Tuning an antibody Fv against a DUF3227 protein

Our target is a DUF3227 domain-containing protein from a Candidatus Bathyarchaeota archaeon, with this sequence: MDEFERLLLKTIDETLRYTFGDVTTQAIYDYLEKKSCPISEIPRKLNTFSIELRMILGTGRRQILGSAAILEKTILKKLCLKLGIEFNEKGPVVFSDYIKKLREVYNHGKVRKF

Here is the starting Fv, numbered sequentially along VH and along VL: VH: EVQLQESGPSLVKPSQTLSLTCSVTGDSITRGFWSWIRKFPGNKLEYMGYINFEGSARYHPSLKSRISITRDTSKNQYYLQLNSVTTEDTATYYCARRRLDYWGQGTSVTVSS VL: DIVLTQSPATLSVTPGDSVSLSCRASQSGILDIHWYQQKSHESPRLLIKYNSELVSGIPSRFSGSGSGTDFTLSINSVETEDFGMYFCQQDDYPLTTFGGGTKLEIK

Predicted structure:
């Protein structure tokens, strides 16, 4: 797991714990593990993470897709803040696509001529 | 090998501004994140903040009103300014790469009238 | 914010002893605990990263372990050059947090 993936995972974890508390967050992780998306693999299985998060939040409620999108946007905003990058409202709509763009920015800033 | 070196005054009067320079060799400050840390008498460490690869900075909330971290990429240097110092700002100041795997030697700063 | 509490504050040992230094976090989460040594008149030196990963060039007598809120730095057979301060550190948003330190001193 590289440095960017660790930062992403910590940002996801912080957001989940702030939003749901420790007990519910652990239950979410237990569920994800049953879906072949253990904590250590979340950064490499972001589409699975996003889909399963919608399944958890959509059960029993009709506007849960909006709730999952709000949570993902919160994760993106916090990650941007940690990186010192402005969040772009016009950026990729799909969570994994936005994360891919942030990884490219992170890696580009590490590889400059001098 | 990455090397960092702090420079600046060893004595600053209360209410003045502390200004320090970190000179970096063996890596570019346009990559990654670059930090300031200080060690108080009594061996307590405080992470003061960092400047990122684009020149944006983040600060410890307790220092936010009076700290500034900036850089000059042409000199491969980054800087600490700490305004309105008091005797409680007496410490050894370190610059370090974000992963804190490379540290400068530290510079002792005393705030005294 | 996460507070890191190190214990004991001072640990007096004879060279050859094996020791454990504790770092306790005030809250759980995905924690990446790093360990540093600082000898008198030197800058801190990174020993262990990510809870248990030994840094290249650091003697194998150093090891890190722990999970949840409880983390440990272990030194098997302390050598005379090992005396000094030891700090744990957690990289966290918005800022990195340091523990208060443990002084390892000769008995």
């Amino acid at each position: 797991m590289d440095e960017f993936e660790r930062l992403l995972l910590k940002t996801i974890d912080e957001t989940l714990r702030y939003t749901f508390g420790d007990v519910t967050t652990q239950a979410i992780y237990d569920y994800l593990e049953k879906k072949s998306c253990p904590i250590s693999e979340i950064p490499r299985k972001l589409n699975t993470f996003s889909i399963e998060l919608r399944m958890i939040l959509g059960t029993g409620r009709r506007q849960i897709l909006g709730s999952a999108a709000i949570l993902e946007k919160t994760i993106l905003k916090k990650l941007c803040l940690k990186l010192g990058i402005e969040f772009n409202e016009k950026g990729p709509v799909v969570f994994s696509d936005y994360i891919k763009k942030l990884r490219e920015v992170y890696n580009h800033g590490k590889v400059r001529k001098f | 090998e990455v090397q960092l070196q702090e420079s600046g005054p060893s004595l600053v009067k209360p209410s003045q501004t502390l200004s320090l320079t970190c000179s970096v060799t063996g890596d570019s400050i346009t990559r990654g994140f670059w930090s300031w840390i200080r060690k108080f008498p009594g061996n307590k460490l405080e992470y003061m903040g960092y400047i990122n690869f684009e020149g944006s900075a983040r600060y410890h909330p307790s220092l936010k009103s009076r700290i500034s971290i900036t850089r000059d990429t042409s000199k491969n240097q980054y800087y600490l300014q700490l305004n309105s110092v008091t005797t409680e700002d007496t410490a050894t100041y370190y610059c370090a790469r974000r992963r804190l795997d490379y540290w400068g030697q530290g510079t002792s700063v005393t705030v005294s009238s | 914010d996460i507070v890191l509490t190190q214990s004991p504050a001072t640990l007096s040992v004879t060279p050859g002893d094996s020791v454990s230094l504790s770092c306790r976090a005030s809250q759980s989460g995905i924690l990446d605990i790093h360990w540093y040594q600082q000898k008198s008149h030197e800058s801190p030196r990174l020993l262990i990263k990510y809870n248990s990963e030994l840094v290249s060039g650091i003697p194998s007598r150093f090891s890190g372990s722990g999970s949840g809120t409880d983390f440990t730095l272990s030194i098997n057979s302390v050598e005379t050059e090992d005396f000094g301060m030891y700090f744990c550190q957690q990289d966290d948003y918005p800022l990195t947090t340091f523990g208060g330190g443990t002084k390892l001193e000769i008995k």

Every structure and effect we discuss comes from prediction, and none has been confirmed by experiment.

We begin with VH F53N, in CDR-H2, where the phenylalanine rests against the target's Ile85, Val105 and Gly109. From what the model says, this swap likely diminishes binding by a wide margin. The variant has no reliable pose, so we cannot read its contacts. That patch is nonpolar, and a small, polar asparagine is probably a poor substitute for the ring. The starting design remains the current lead.

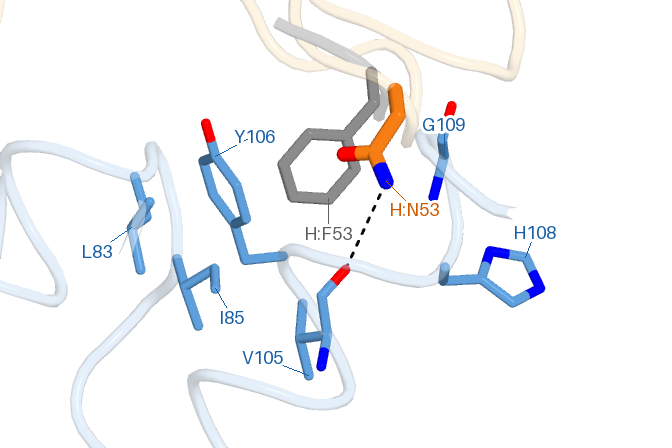
VH F53N near target Ile85, Val105 and Gly109, with the old side chain in gray, the new one in orange and target residues in blue. Throughout, dashed lines are the polar contacts of just the one model drawn; the text follows the consensus of the predictions, so the two can differ.

Round two tries VH F33N, in CDR-H1, where the ring lies against the target's Leu83. The predicted interaction loses a great deal of strength against the current lead. Again the model cannot settle on a placement. Asparagine likely gives up hydrophobic contact with the leucine, so we keep Phe33.

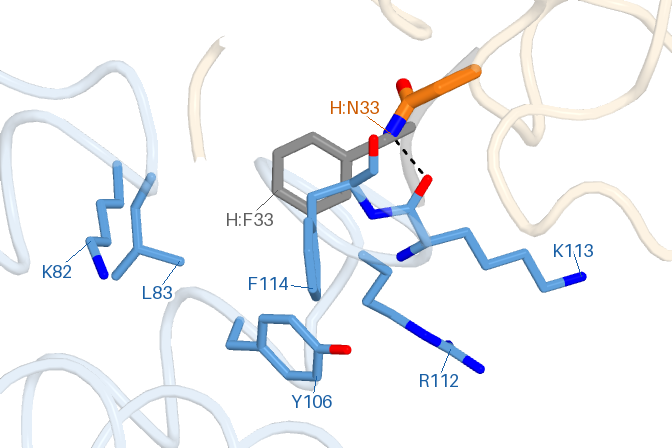
VH F33N with target Lys82, Leu83 and Tyr106.

Round three pairs VH T30L with VL D91L. VH Thr30 contacts the target's Phe114, and VL Asp91 makes a backbone hydrogen bond to the target's Lys10. The pair weakens predicted binding and is dropped. Leu30 only grazes target His108, Gly109 and Lys110, and Leu91 hardly reaches Lys10, although VH Arg98 gains contact with target Tyr106. Neither leucine seems to find a snug home, but we cannot divide the blame.

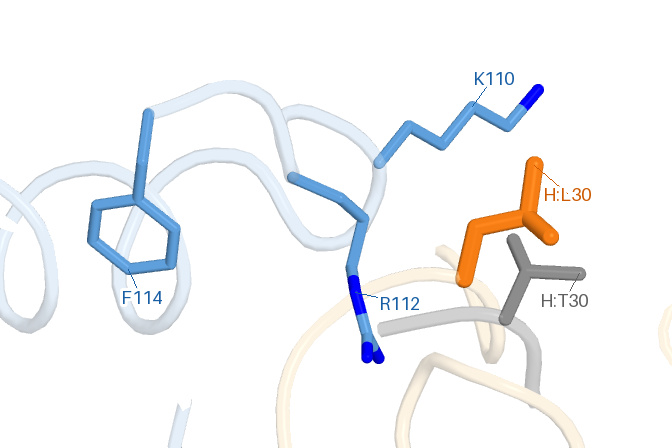
VH T30L with target Lys110, Arg112 and Phe114.

Next comes VL Y93G, in CDR-L3, where the tyrosine leans on the target's Lys82. The model suggests that this likely enhances binding, and it becomes the current lead. Glycine itself only brushes target Leu7 and Lys10, so look at the other residues. VL Asp92 now lies against Lys82, VL Asp32 against Lys10, and VH Tyr50 adds a hydrogen bond to the backbone of target Gly84. Perhaps a more flexible loop lets this version of the interface settle.

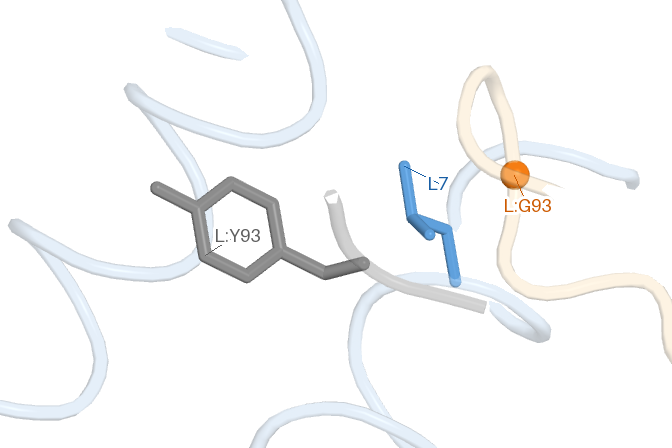
VL Y93G near target Leu7, with the old binder laid onto the new pose.

Round five is VH D101H, at a CDR-H3 position with no consistent target contact. The variant's modelled interaction loses strength against the current lead, so Asp101 stays. Histidine makes no lasting contact either. Elsewhere, VL Asp92 gains a salt bridge to target Lys10 and a backbone hydrogen bond to Lys82, while VH Tyr50 loses its bonds to the Lys82 and Gly84 backbone and VL Asp91 loses its bond to Lys10. The effect looks indirect, perhaps through the shape of the loop.

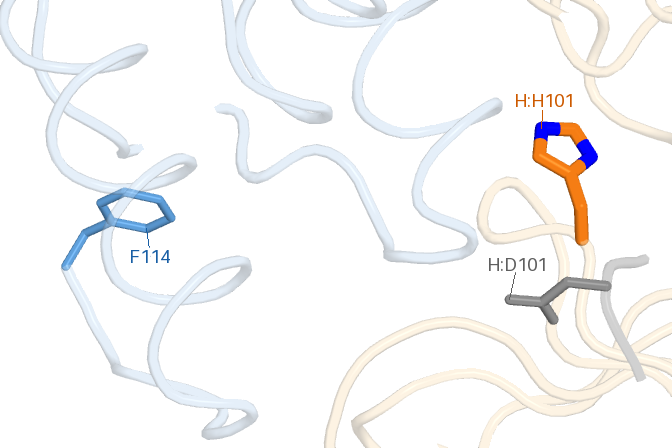
VH D101H with target Phe114.

Round six tries VH F53L. In the current lead, Phe53 sits on target Val105 and Gly109. The swap sharply weakens predicted binding and is set aside. Yet leucine touches the same two residues, and the only loss is between VL Asp92 and target Lys82, so the contacts hardly explain the size of the drop. My inference is that this patch prefers a broad, flat ring, and that being hydrophobic is not enough.

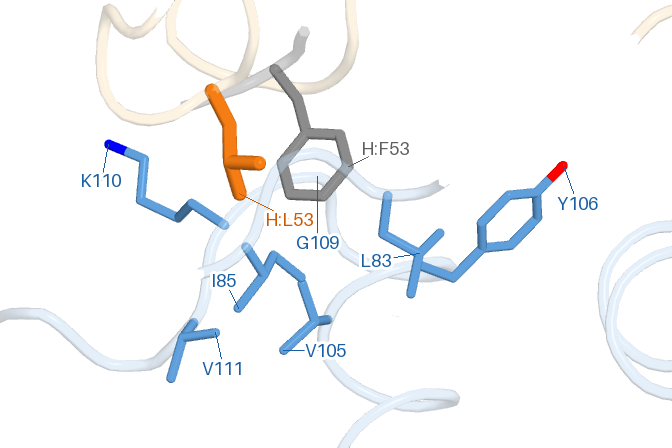
VH F53L with target Ile85, Val105 and Gly109.

Round seven combines VH R58L and VL S28V. Arg58 lies against the target's Gly84, and Ser28 hydrogen bonds to its Asp22. According to the model, the pair likely diminishes binding, and we keep neither. Leu58 still meets Gly84, but Val28, having no hydroxyl, only skims target Arg17 and Asp22. VH Tyr50 also loses its bond to Gly84, and VL Asp32 loses its packing and salt bridge with target Lys10. Those lost polar contacts are a plausible cause, though either swap could be responsible.

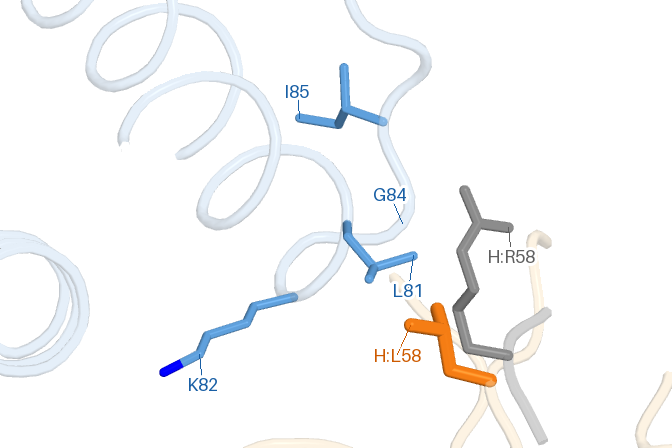
VH R58L with target Leu81, Lys82, Gly84 and Ile85.

In round eight we take VH F33L, where the ring now touches both Leu83 and Tyr106 of the target. The computed interaction falls far below that of the current lead, so Phe33 stays. No dependable pose emerges. With polar asparagine and nonpolar leucine both faring badly, the size and shape of the ring probably matter here too.

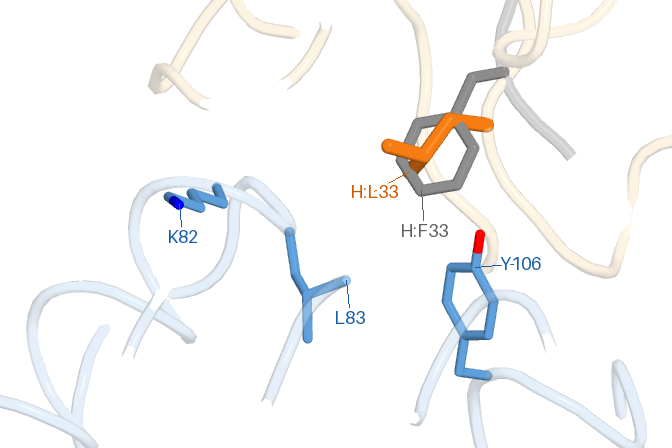
VH F33L with target Lys82, Leu83 and Tyr106.

Round nine is VL D32Y, in CDR-L1. The aspartate forms salt bridges with the target's Arg6 and Lys10, and also packs against that lysine. The swap strengthens predicted binding, and the current lead now carries VL Tyr32 and Gly93. Tyrosine lies against both basic residues and hydrogen bonds to the Arg6 backbone. VL Ile30 trades packing on Lys10 for a backbone hydrogen bond to it, VL Asp91 loses its own bond there, and VL Asp92 moves its packing from Lys82 to Lys10. Why give up salt bridges? Arginine and lysine have long hydrocarbon stems, and covering them with a ring may be worth more than pairing charges that water already solvates well.

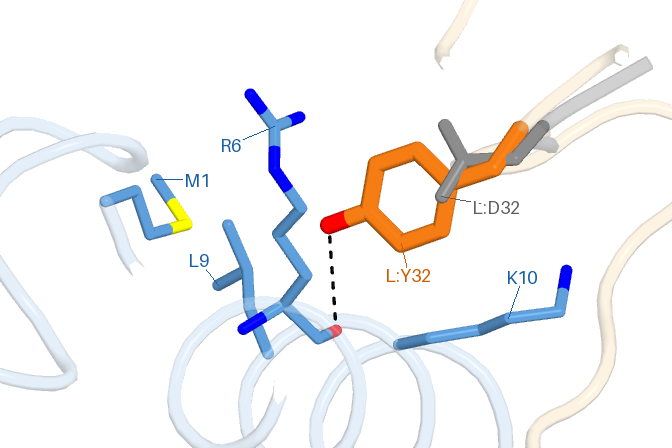
VL D32Y with target Arg6, Leu9 and Lys10.

Round ten brings VH R99D, in CDR-H3, where the arginine lies against the target's Glu3 and forms a salt bridge with it. From what the model says, this likely diminishes binding, so Arg99 stays. The aspartate puts a negative charge next to Glu3, presumably turning attraction into repulsion.

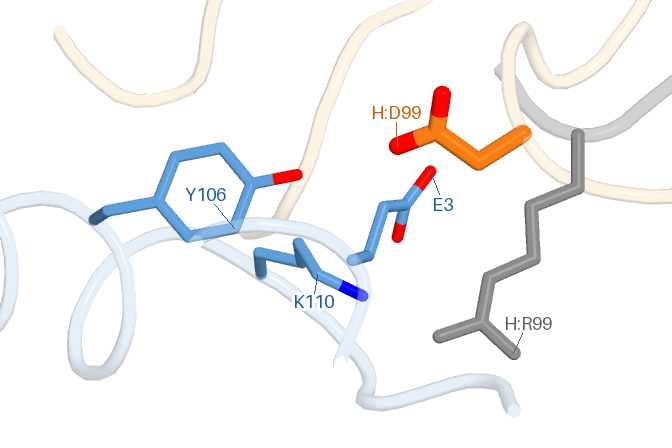
VH R99D with target Glu3, Tyr106 and Lys110.

Round eleven joins VH Y50G and VH F53A. Tyr50 hydrogen bonds to the backbone of target Lys82 and Gly84, while Phe53 covers Ile85, Val105 and Gly109. The predicted interaction is far weaker than the current lead's, and both swaps are dropped. Neither small residue holds a target contact, and the pose shifts. VH Phe33 leaves target Leu83 and Tyr106, and VH Asn52 loses its bond to the Leu83 backbone. The two rings together appear to brace this whole region.

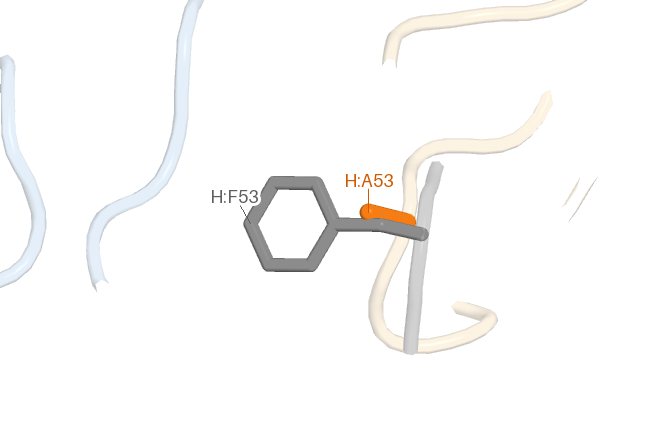
VH F53A, with the old binder laid onto the new pose and no target residue close enough to draw.

Round twelve is VH F53R with VH E54R. Phe53 has its nonpolar patch, while Glu54 only grazes the target's Ile85. The pair greatly weakens modelled binding, and the current lead stands. In a shifted pose, Arg53 bonds to the backbone of target Leu83 and Arg54 forms a salt bridge with Glu86. But VH Phe33 loses target Tyr106, and VH Tyr50 loses both backbone bonds. The new polar contacts apparently cannot repay the loss of the original fit.

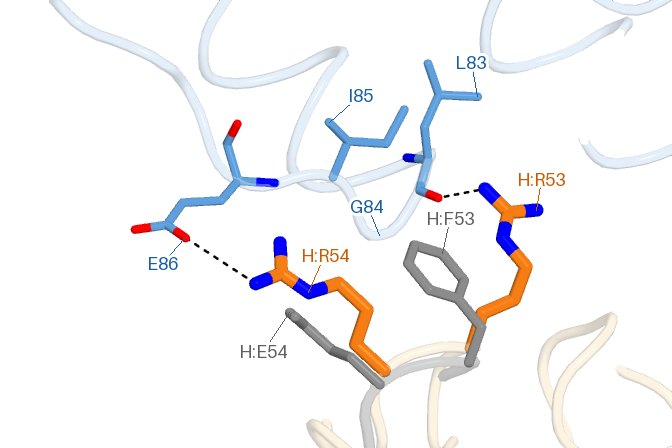
VH F53R and E54R with target Leu83, Ile85 and Glu86, the old binder laid onto the new pose.

Now take VL L31R, where the leucine makes only glancing contact with the target's Lys10. The model says this likely diminishes binding severely, so we keep Leu31. There is no trustworthy pose to explain why. A positive charge may be unwelcome near target Arg6 and Lys10, or the leucine may support CDR-L1.

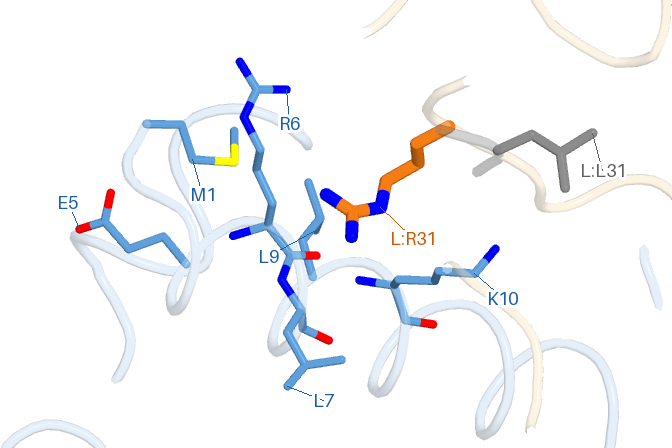
VL L31R with target Arg6, Leu7 and Lys10, the variant laid onto the earlier design's pose.

Round fourteen tries VH G32Y, where the glycine lightly touches the target's Gly109. The predicted interaction loses much of the current lead's strength, and Gly32 stays. The new ring meets target Lys110, and VL Tyr50 picks up Glu3. However, VH Phe33 loses target Tyr106, and VH Tyr50 loses its bonds to Lys82 and Gly84. The added bulk probably keeps the neighboring residues from seating.

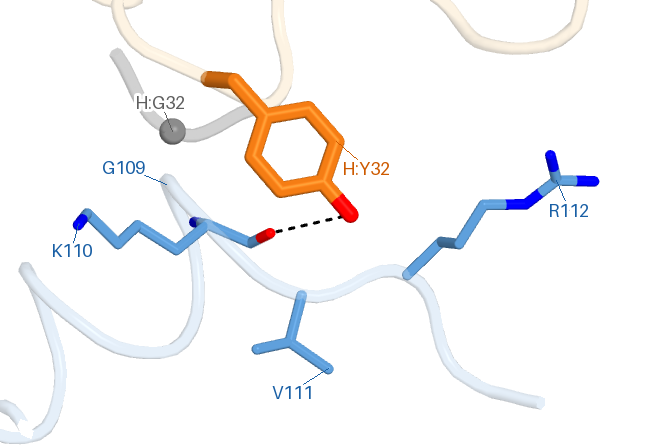
VH G32Y with target Gly109, Lys110, Val111 and Arg112.

Round fifteen combines VL G93Y and VL P94Y. Gly93 just brushes the target's Leu7, and Pro94 rests on its Lys82. Together they strengthen predicted binding, and both join the current lead. Tyr93 lies against Leu7 and Lys82, Tyr94 against Leu81 and Lys82, and VL Ile30 regains its packing on target Lys10. Notice that we have restored the tyrosine whose removal helped earlier. With tyrosine now at VL 32 and 94, it may sit differently, but nothing isolates either swap's share.

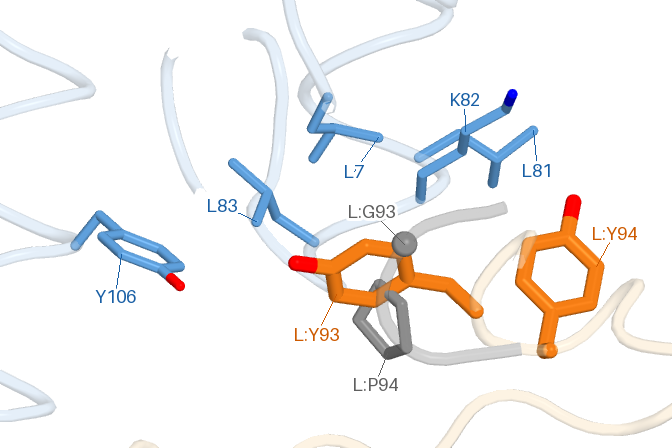
VL G93Y and P94Y with target Leu7, Leu81 and Lys82.

That design is the best overall, with a confidently modelled interface and much stronger predicted binding than the start. It differs from the start only by VL D32Y and VL P94Y, and reads: VH: EVQLQESGPSLVKPSQTLSLTCSVTGDSITRGFWSWIRKFPGNKLEYMGYINFEGSARYHPSLKSRISITRDTSKNQYYLQLNSVTTEDTATYYCARRRLDYWGQGTSVTVSS VL: DIVLTQSPATLSVTPGDSVSLSCRASQSGILYIHWYQQKSHESPRLLIKYNSELVSGIPSRFSGSGSGTDFTLSINSVETEDFGMYFCQQDDYYLTTFGGGTKLEIK

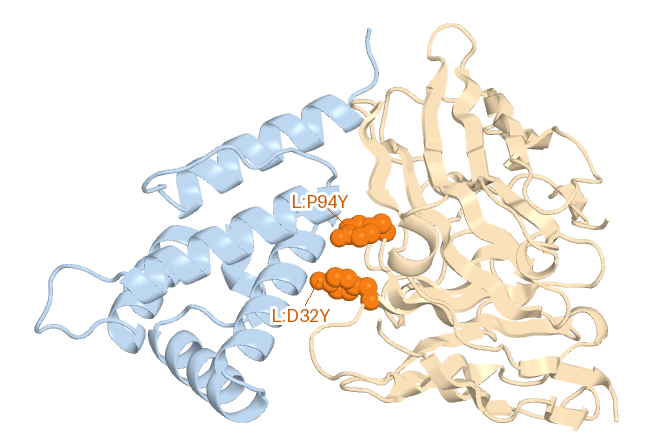
The whole final complex, target in pale blue and binder in pale orange, with side chains that differ from the start as orange spheres.

So what does this target want? The predictions favor aromatic rings across the interface. On VH, that means Phe33 against target Leu83 and Tyr106, and Phe53 against Val105 and Gly109. On VL, it means Tyr32 over target Arg6 and Lys10, and the Tyr93 and Tyr94 pair around Leu7, Leu81 and Lys82.

Around those rings, the models favor polar partners. VH Tyr50 and Asn52 bond to the target backbone from Lys82 to Gly84, VH Arg98 and Arg99 pair with target Glu3, and VL Ser28 bonds to target Asp22, though of these only Arg99 was changed alone. They also favor tiny Gly32 on VH, which meets target Gly109 backbone to backbone, and keeping VH Asp101 and VL Leu31 despite their scant contact. What they argue against is replacing either VH phenylalanine, even with leucine, adding bulk at VH 32, placing an acid beside target Glu3, or putting arginine at VL 31.